User: Which surface does this 72-residue minibinder cover on its target, a tetratricopeptide repeat-containing protein from Enterobacteriaceae?

Target: MTQHEDLDAELDNRITMLVEAGNIHHDNANVTDALAAYQQAWALLPEPKMAWSVTGWVAACLYSACFDLQNFAAAKTWGEIALAANSSAIDTAPLIDLGMACYELKEYDAALNYFAQAWHYGQRRAFQGRPQKYLDYFLQNRTDPSSG

Starting binder: SIREVTRKLKDKAGKKQRDPDTLGYYLARLERAYYSKNDEQIELWLEKLRKFFKKHGLTEEDLQEFLEALKE

Predicted complex (target, then binder):
Amino acid sequence: MTQHEDLDAELDNRITMLVEAGNIHHDNANVTDALAAYQQAWALLPEPKMAWSVTGWVAACLYSACFDLQNFAAAKTWGEIALAANSSAIDTAPLIDLGMACYELKEYDAALNYFAQAWHYGQRRAFQGRPQKYLDYFLQNRTDPSSG
Amino acid sequence: SIREVTRKLKDKAGKKQRDPDTLGYYLARLERAYYSKNDEQIELWLEKLRKFFKKHGLTEEDLQEFLEALKE
């Protein structure tokens, strides 16, 4: 189990406020402005960027903005970063994120693999809040469970 | 358990992908502040959580369930 560190308080607040500003833009459908705010938060992370507890949250937000702008290649890259930063085995969100980006890139074998991993931990609940087409695709194309 | 309460809260948070991620991060920061006995950080992350809960229709009782789980 990897432990992440917290940034010093002033920098942590600056990064947190940038992500929160990005979320406000995102909620208002200003996705380009959201992306810019999230990118500023990422740029402020000291090296090594993977050391910090906030890193996964910033990467997940960058994923979401890139995905909404239909930049699925960039979304996949941010999803990989978010997954690598994730220290909880039962948090299926990065797996679903990666499956979705892979699906949109027509990388269907990879998409099924990520969706299957998410299904292992969360079943149908792992797909809650996501477009129905991804769950439908997984259910129609999944490999039957072993007979055990 | 704290993991089960967190999962239930994330399921209740709005239906946009970003909302469960934000909630999960705030809950994780409150948990770390609680176990570090850092009162300033506890108040900071509680304030963020209360605003998030109000915005997303989660109740004070939902938050109290999480706080009770932290004590275990």

Advisor: It covers a largely acidic face of helices and loops around the target's Trp57. The binder's second helix lies across this face, flanked by its first and third. All structures and binding outcomes here are computed predictions, and none has been measured.

User: The first trial makes Q17G and Y26M. Binder Gln17 touches target Tyr63 and hydrogen-bonds to Asp97 and Arg130; binder Tyr26 hydrogen-bonds to target Glu20 and rests against Trp57. Does the pair weaken or strengthen binding?

Advisor: It greatly weakens predicted binding, and no reliable pose emerges. Lost hydrogen bonds or a helix loosened by glycine could be responsible.

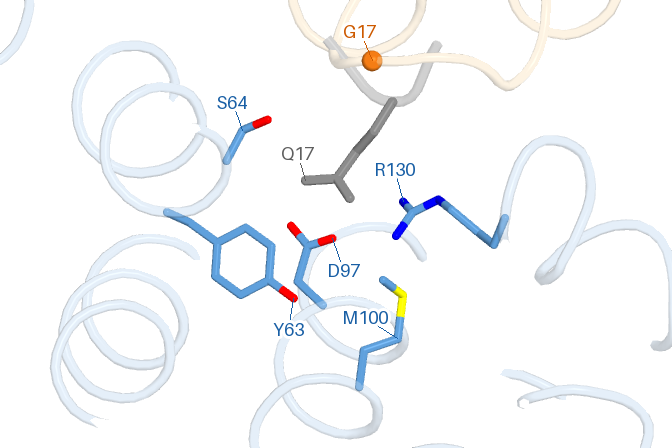
Q17G, overlaid on the earlier pose, with the old side chain gray, the new residue orange and target Tyr63, Asp97 and Arg130 blue. Each close-up shows one of several predicted models, with close polar atoms joined by dashes; the text counts only contacts that most of the models share.

User: Binder Lys10 forms a salt bridge with target Asp91, and binder Lys16 grazes target Asp27. Is K10S with K16E harmful or helpful?

Advisor: Neither, by prediction, so the starting design stays. Neither new residue holds a target contact, suggesting that the bridge is dispensable.

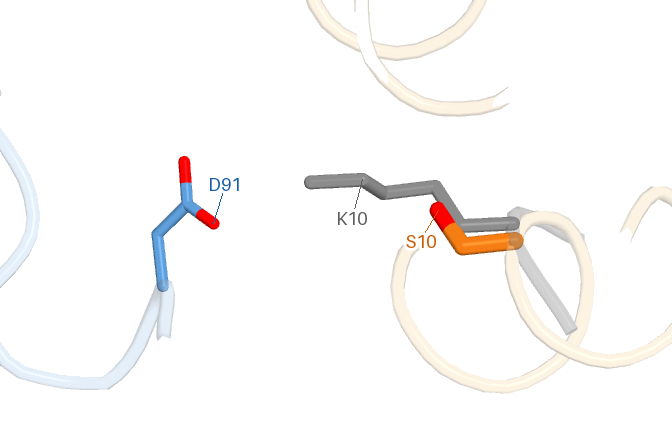
K10S near target Asp91.

User: Binder Tyr25 lies against target Val54 and Trp57, and binder Arg32 pairs with target Asp6. Claim: a variant with Y25L and R32I binds about as well as the running best. True or false?

Advisor: False; it is predicted to bind far worse. Leucine keeps only Trp57, and isoleucine loses Asp6. Reduced packing may matter, but this trial cannot separate the changes.

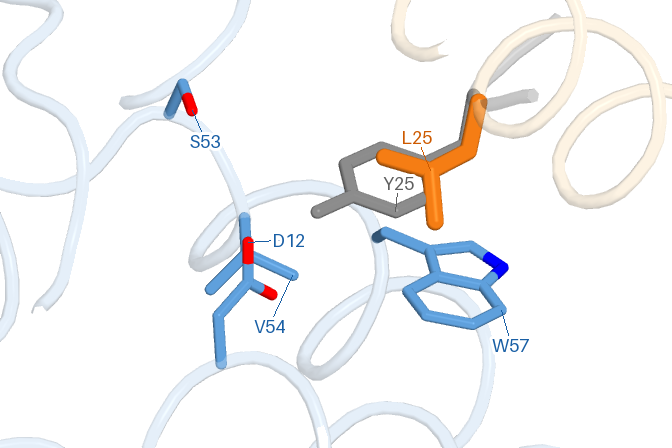
Y25L near target Val54 and Trp57.

User: Binder Arg7 sits against the target's similarly charged Arg125. State whether R7E is favourable or unfavourable for binding.

Advisor: Favourable in the predictions, and it becomes the running best. Glu7 settles against target Ile90, near Asp91. Escaping Arg125 might help here, but one like-charge pairing replaces another, so the contacts leave the gain unclear.

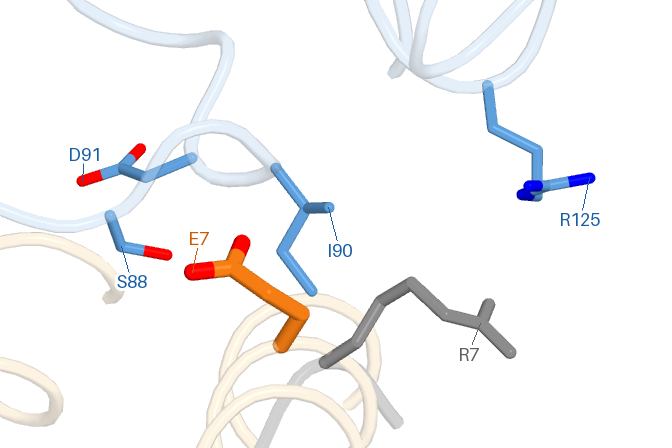
R7E near target Ile90, Asp91 and Arg125.

User: Binder Leu9, in the first helix, has no lasting target contact. Were the binder to carry L9N, how would it fare?

Advisor: Likely far worse than the running best. Asparagine makes no lasting contact either, and binder Lys16 loses a salt bridge to target Asp27 that appeared with R7E. Leucine may support the binder's own fold.

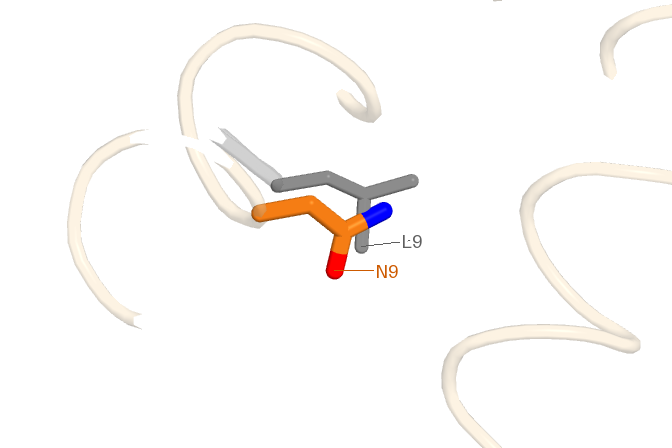
L9N, with the old binder overlaid on the new pose and no target residue close enough to draw.

User: Binder Gln17 contacts target Tyr63, Asp97 and Arg130, while binder Tyr26 contacts target Glu20 and Trp57. After Q17S and Y26F, does it bind more or less avidly?

Advisor: Far less avidly, as modelled. Serine disengages, and phenylalanine touches target Thr16 and Trp57 but has no hydroxyl for Glu20. Binder Arg18 also loses its bonds to target His26 and Asp27. Any of these losses could contribute.

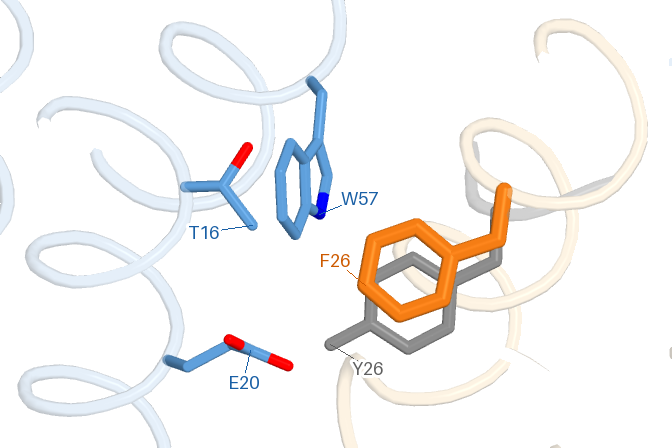
Y26F near target Thr16, Glu20 and Trp57.

User: Does Y26I alone, replacing that same partner of target Glu20 and Trp57, weaken or strengthen binding?

Advisor: It sharply weakens predicted binding, leaving no trustworthy pose. This single change suggests that the site needs tyrosine's ring, its hydroxyl, or both.

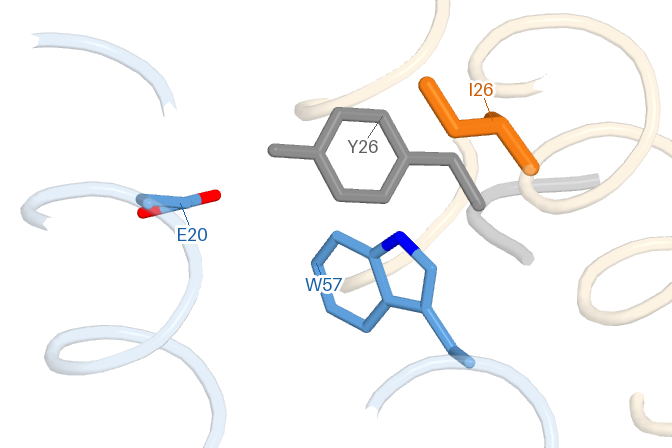
Y26I near target Glu20 and Trp57.

User: Binder Arg32 leans on target Asp6 in a salt bridge. Is R32Y harmful or helpful?

Advisor: Neither, apparently; predicted binding holds and the running best stays. Tyrosine only brushes Asp6, so the bridge seems optional. That casts suspicion on Y25L in the earlier pair, although isoleucine at 32 could behave differently.

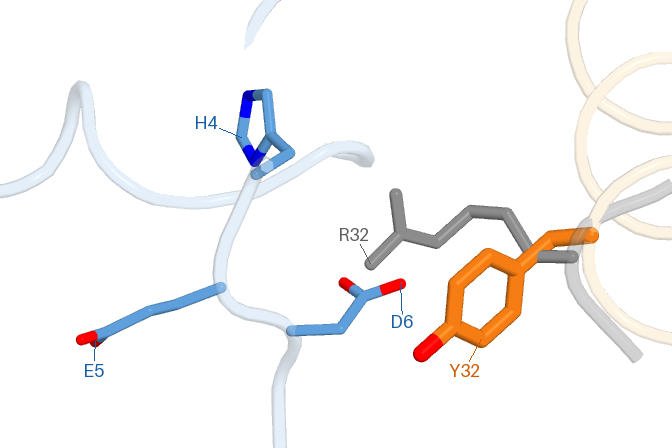
R32Y near target His4, Glu5 and Asp6.

User: Binder Arg3 touches target Ile90; binder Arg18 hydrogen-bonds to target His26 and pairs with Asp27. Claim: R3E with R18Y leaves binding about equal. True or false?

Advisor: False; the variant is predicted to bind better, and both changes carry forward. Glu3 still touches Ile90. Tyr18 lies against target Asn23 and His26, hydrogen-bonding to the Asp27 side chain and the backbone of His26 and Asp27. That fit plausibly helps, though neither change is isolated.

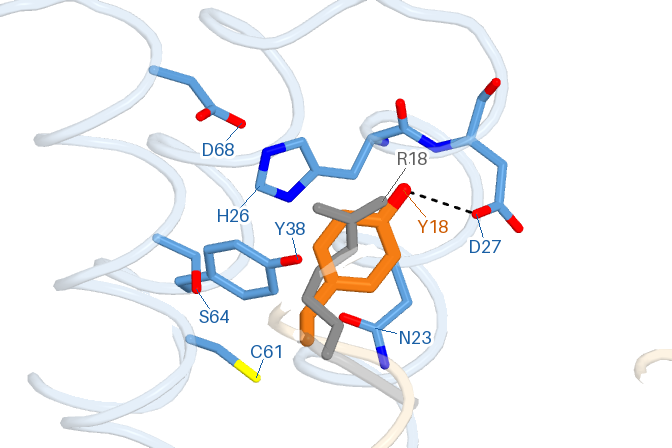
R18Y near target Asn23, His26 and Asp27.

User: Binder Glu3 now rests on target Ile90. State whether E3K is favourable or unfavourable.

Advisor: Neither; it looks neutral in the predictions, and Glu3 stays. Lysine touches Ile90 too, so charge seems unimportant here, which points toward Tyr18 for the previous gain.

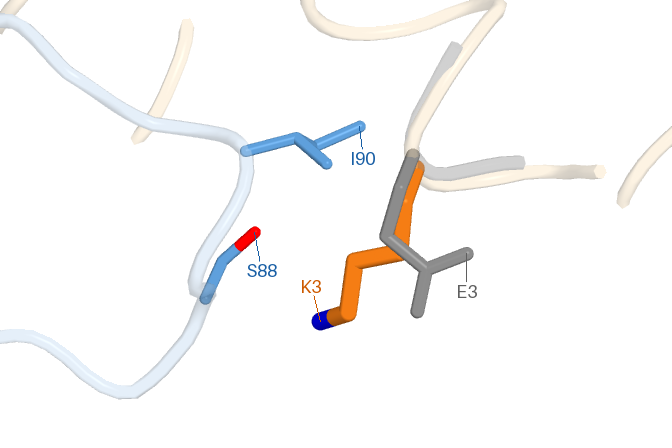
E3K near target Ser88 and Ile90.

User: Binder Arg29 forms salt bridges with target Asp6 and Asp12. How would a binder carrying R29K fare?

Advisor: Likely on par with the running best, which keeps arginine. Lysine preserves both bridges, so either positive side chain appears to serve.

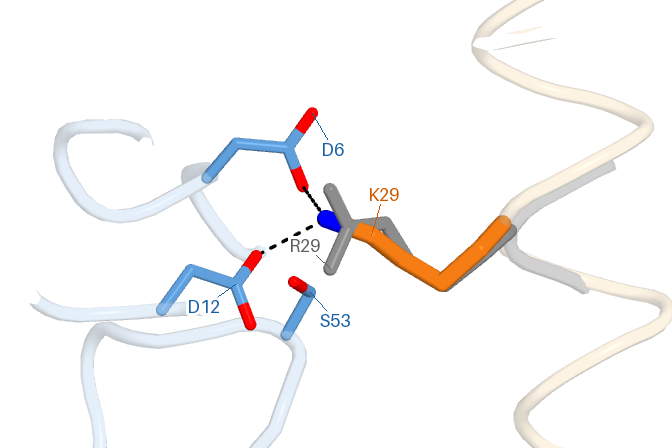
R29K near target Asp6 and Asp12.

User: Binder Pro20 and Leu44, in the second and third helices, lack stable target contacts. After P20K and L44K, is binding more or less avid?

Advisor: More avid, the predictions suggest, and both join the running best. Lys20 holds no target contact, while Lys44 skims target Asp12 and Asn13. Direct contacts explain little. Added positive charge may suit this acidic face, or replacing proline may alter the helix.

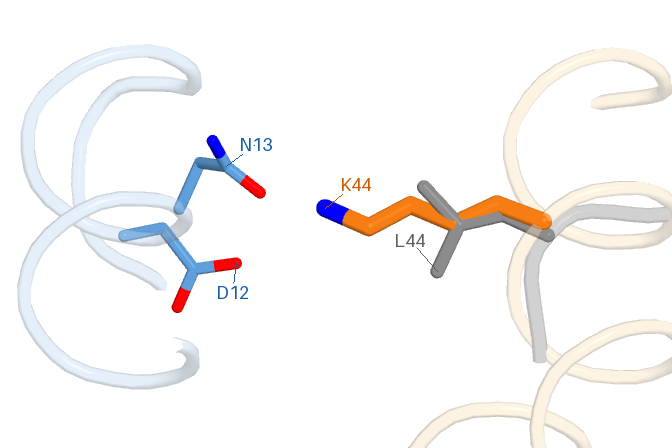
L44K near target Asp12 and Asn13.

User: Binder Glu7 touches target Ile90 and Asp91; binder Tyr18 meets target Asn23, His26, Asp27 and Ser64. Does E7L with Y18D weaken or strengthen binding?

Advisor: It weakens predicted binding. Leucine keeps the same neighbours. Aspartate hydrogen-bonds to His26 and Ser64 but gives up the ring's packing and the bonds to Asp27. Those losses seem the likelier cause, though the changes came together.

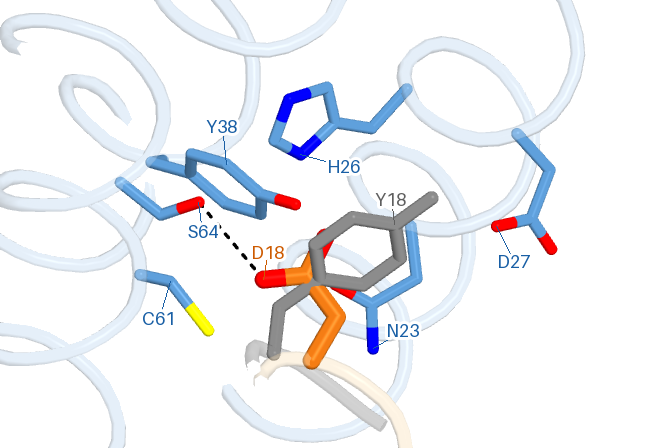
Y18D near target Asn23, His26, Asp27 and Ser64.

User: E7R would replace binder Glu7, beside target Ile90 and Asp91, with the original arginine. Harmful or helpful?

Advisor: Neither, as computed, so Glu7 stays. Arginine returns to target Arg125, while binder Lys44 gains a salt bridge with target Asp12, possibly compensating. Glutamate's earlier advantage seems to depend on the surrounding design.

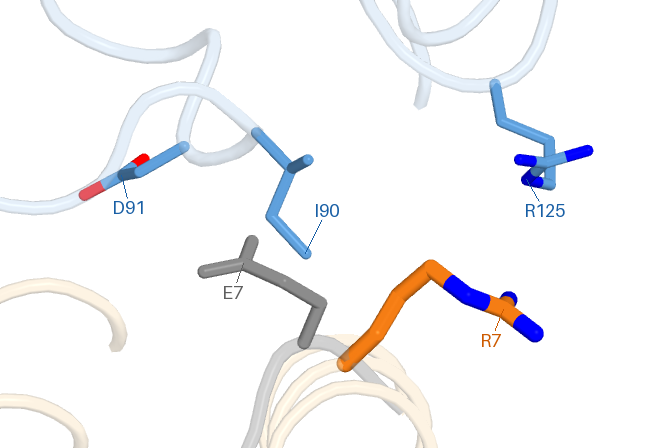
E7R near target Ile90, Asp91 and Arg125.

User: R32A removes the binder arginine paired with target Asp6. Claim: the variant and the running best bind about equally. True or false?

Advisor: True, about equally by prediction, and the change is not kept. Alanine loses the contact, and binder Arg29 loses its Asp6 bridge as well, again suggesting that this edge contributes little.

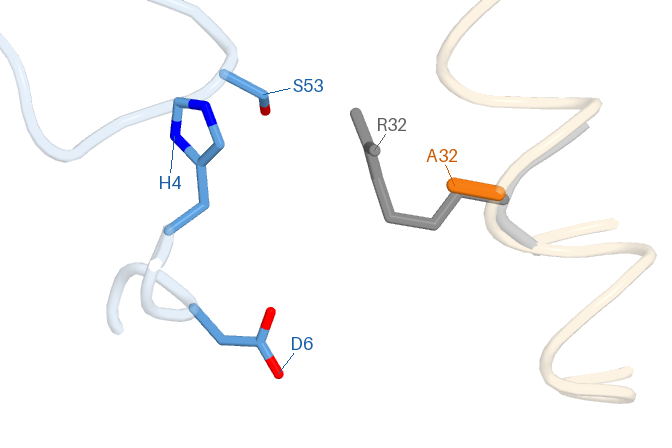
R32A near target His4, Asp6 and Ser53.

User: State whether E3Q, at the binder position touching target Ile90, is favourable or unfavourable.

Advisor: Neither; predicted binding is steady, and Glu3 remains. Glutamine also reaches Ile90, as every long side chain tried here does, whatever its charge.

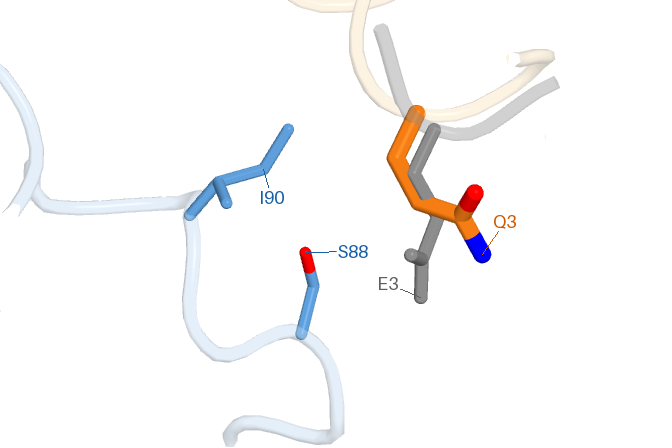
E3Q near target Ser88 and Ile90.

User: Binder Asp11 lies against target Gln128. Were the binder to carry D11E, how would it compare?

Advisor: Likely level with the running best, which is retained. The longer glutamate keeps Gln128 and adds a salt bridge to target Arg125. Perhaps the cost of shedding water cancels that attraction.

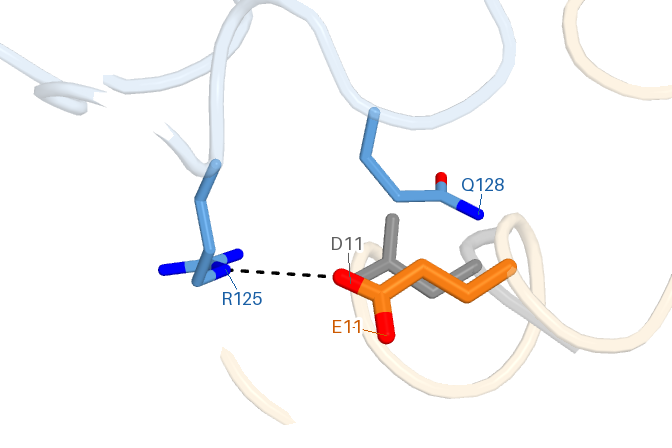
D11E near target Arg125 and Gln128.

User: Binder Tyr25 covers target Val54 and Trp57, and binder Tyr26 touches Trp57 while hydrogen-bonding to target Glu20. After Y25E and Y26F, is binding more or less avid?

Advisor: Less avid, according to the predictions. Glu25 keeps Trp57 but loses Val54. Phe26 nestles against target Thr16, Glu20 and Trp57 without the hydrogen bond. Either loss could matter, as could placing negative charge on an acidic surface.

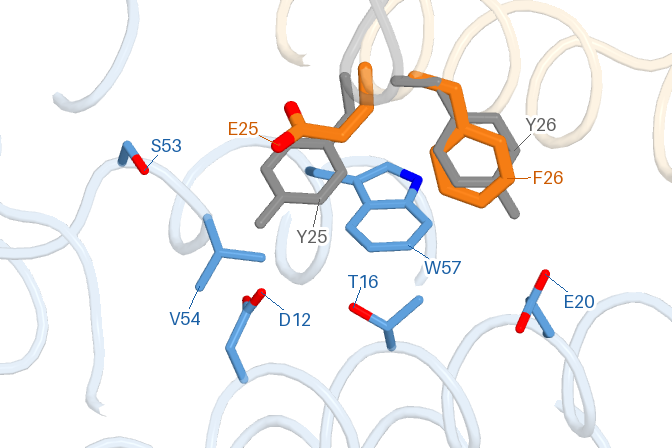
Y25E and Y26F near target Thr16, Glu20, Val54 and Trp57.

User: Which design is best overall?

Advisor: The one carrying R3E, R7E, R18Y, P20K and L44K. It is predicted to bind far better than the start, with a confidently modelled interface.

Final binder: SIEEVTEKLKDKAGKKQYDKDTLGYYLARLERAYYSKNDEQIEKWLEKLRKFFKKHGLTEEDLQEFLEALKE

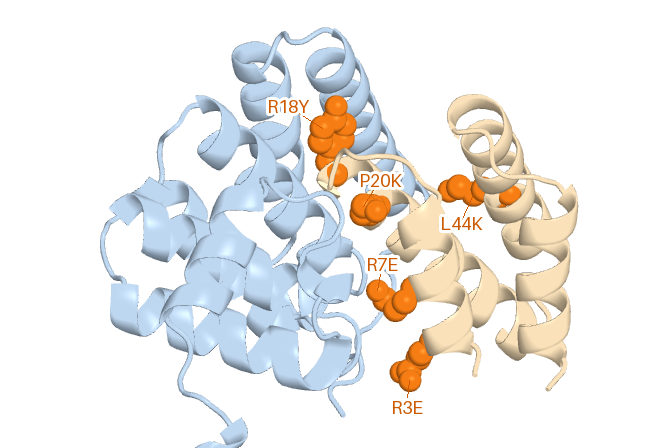
The final complex, with the target pale blue, the binder pale orange and side chains that differ from the start as orange spheres.

User: What does this target want from a binder?

Advisor: The predictions favour tyrosines along the binder's second helix: Tyr18 against target Asn23, His26 and Asp27, Tyr25 over target Val54 and Trp57, and Tyr26 linking target Trp57 and Glu20. Of these, only Tyr26 is tested by itself. Binder Gln17, beside target Arg130, may also matter, but its replacements always accompany a change at 26.

They also favour leucine at binder position 9 and lysines at 20 and 44, taken as a pair. Arginine or lysine at 29 suits target Asp12. Binder positions 3 and 32 tolerate varied side chains, and peripheral salt bridges seem to add little.

The changes to avoid, on these predictions, are swapping the central tyrosines for aliphatic or acidic residues, putting a polar asparagine at binder position 9, and probably removing the Tyr26 hydroxyl.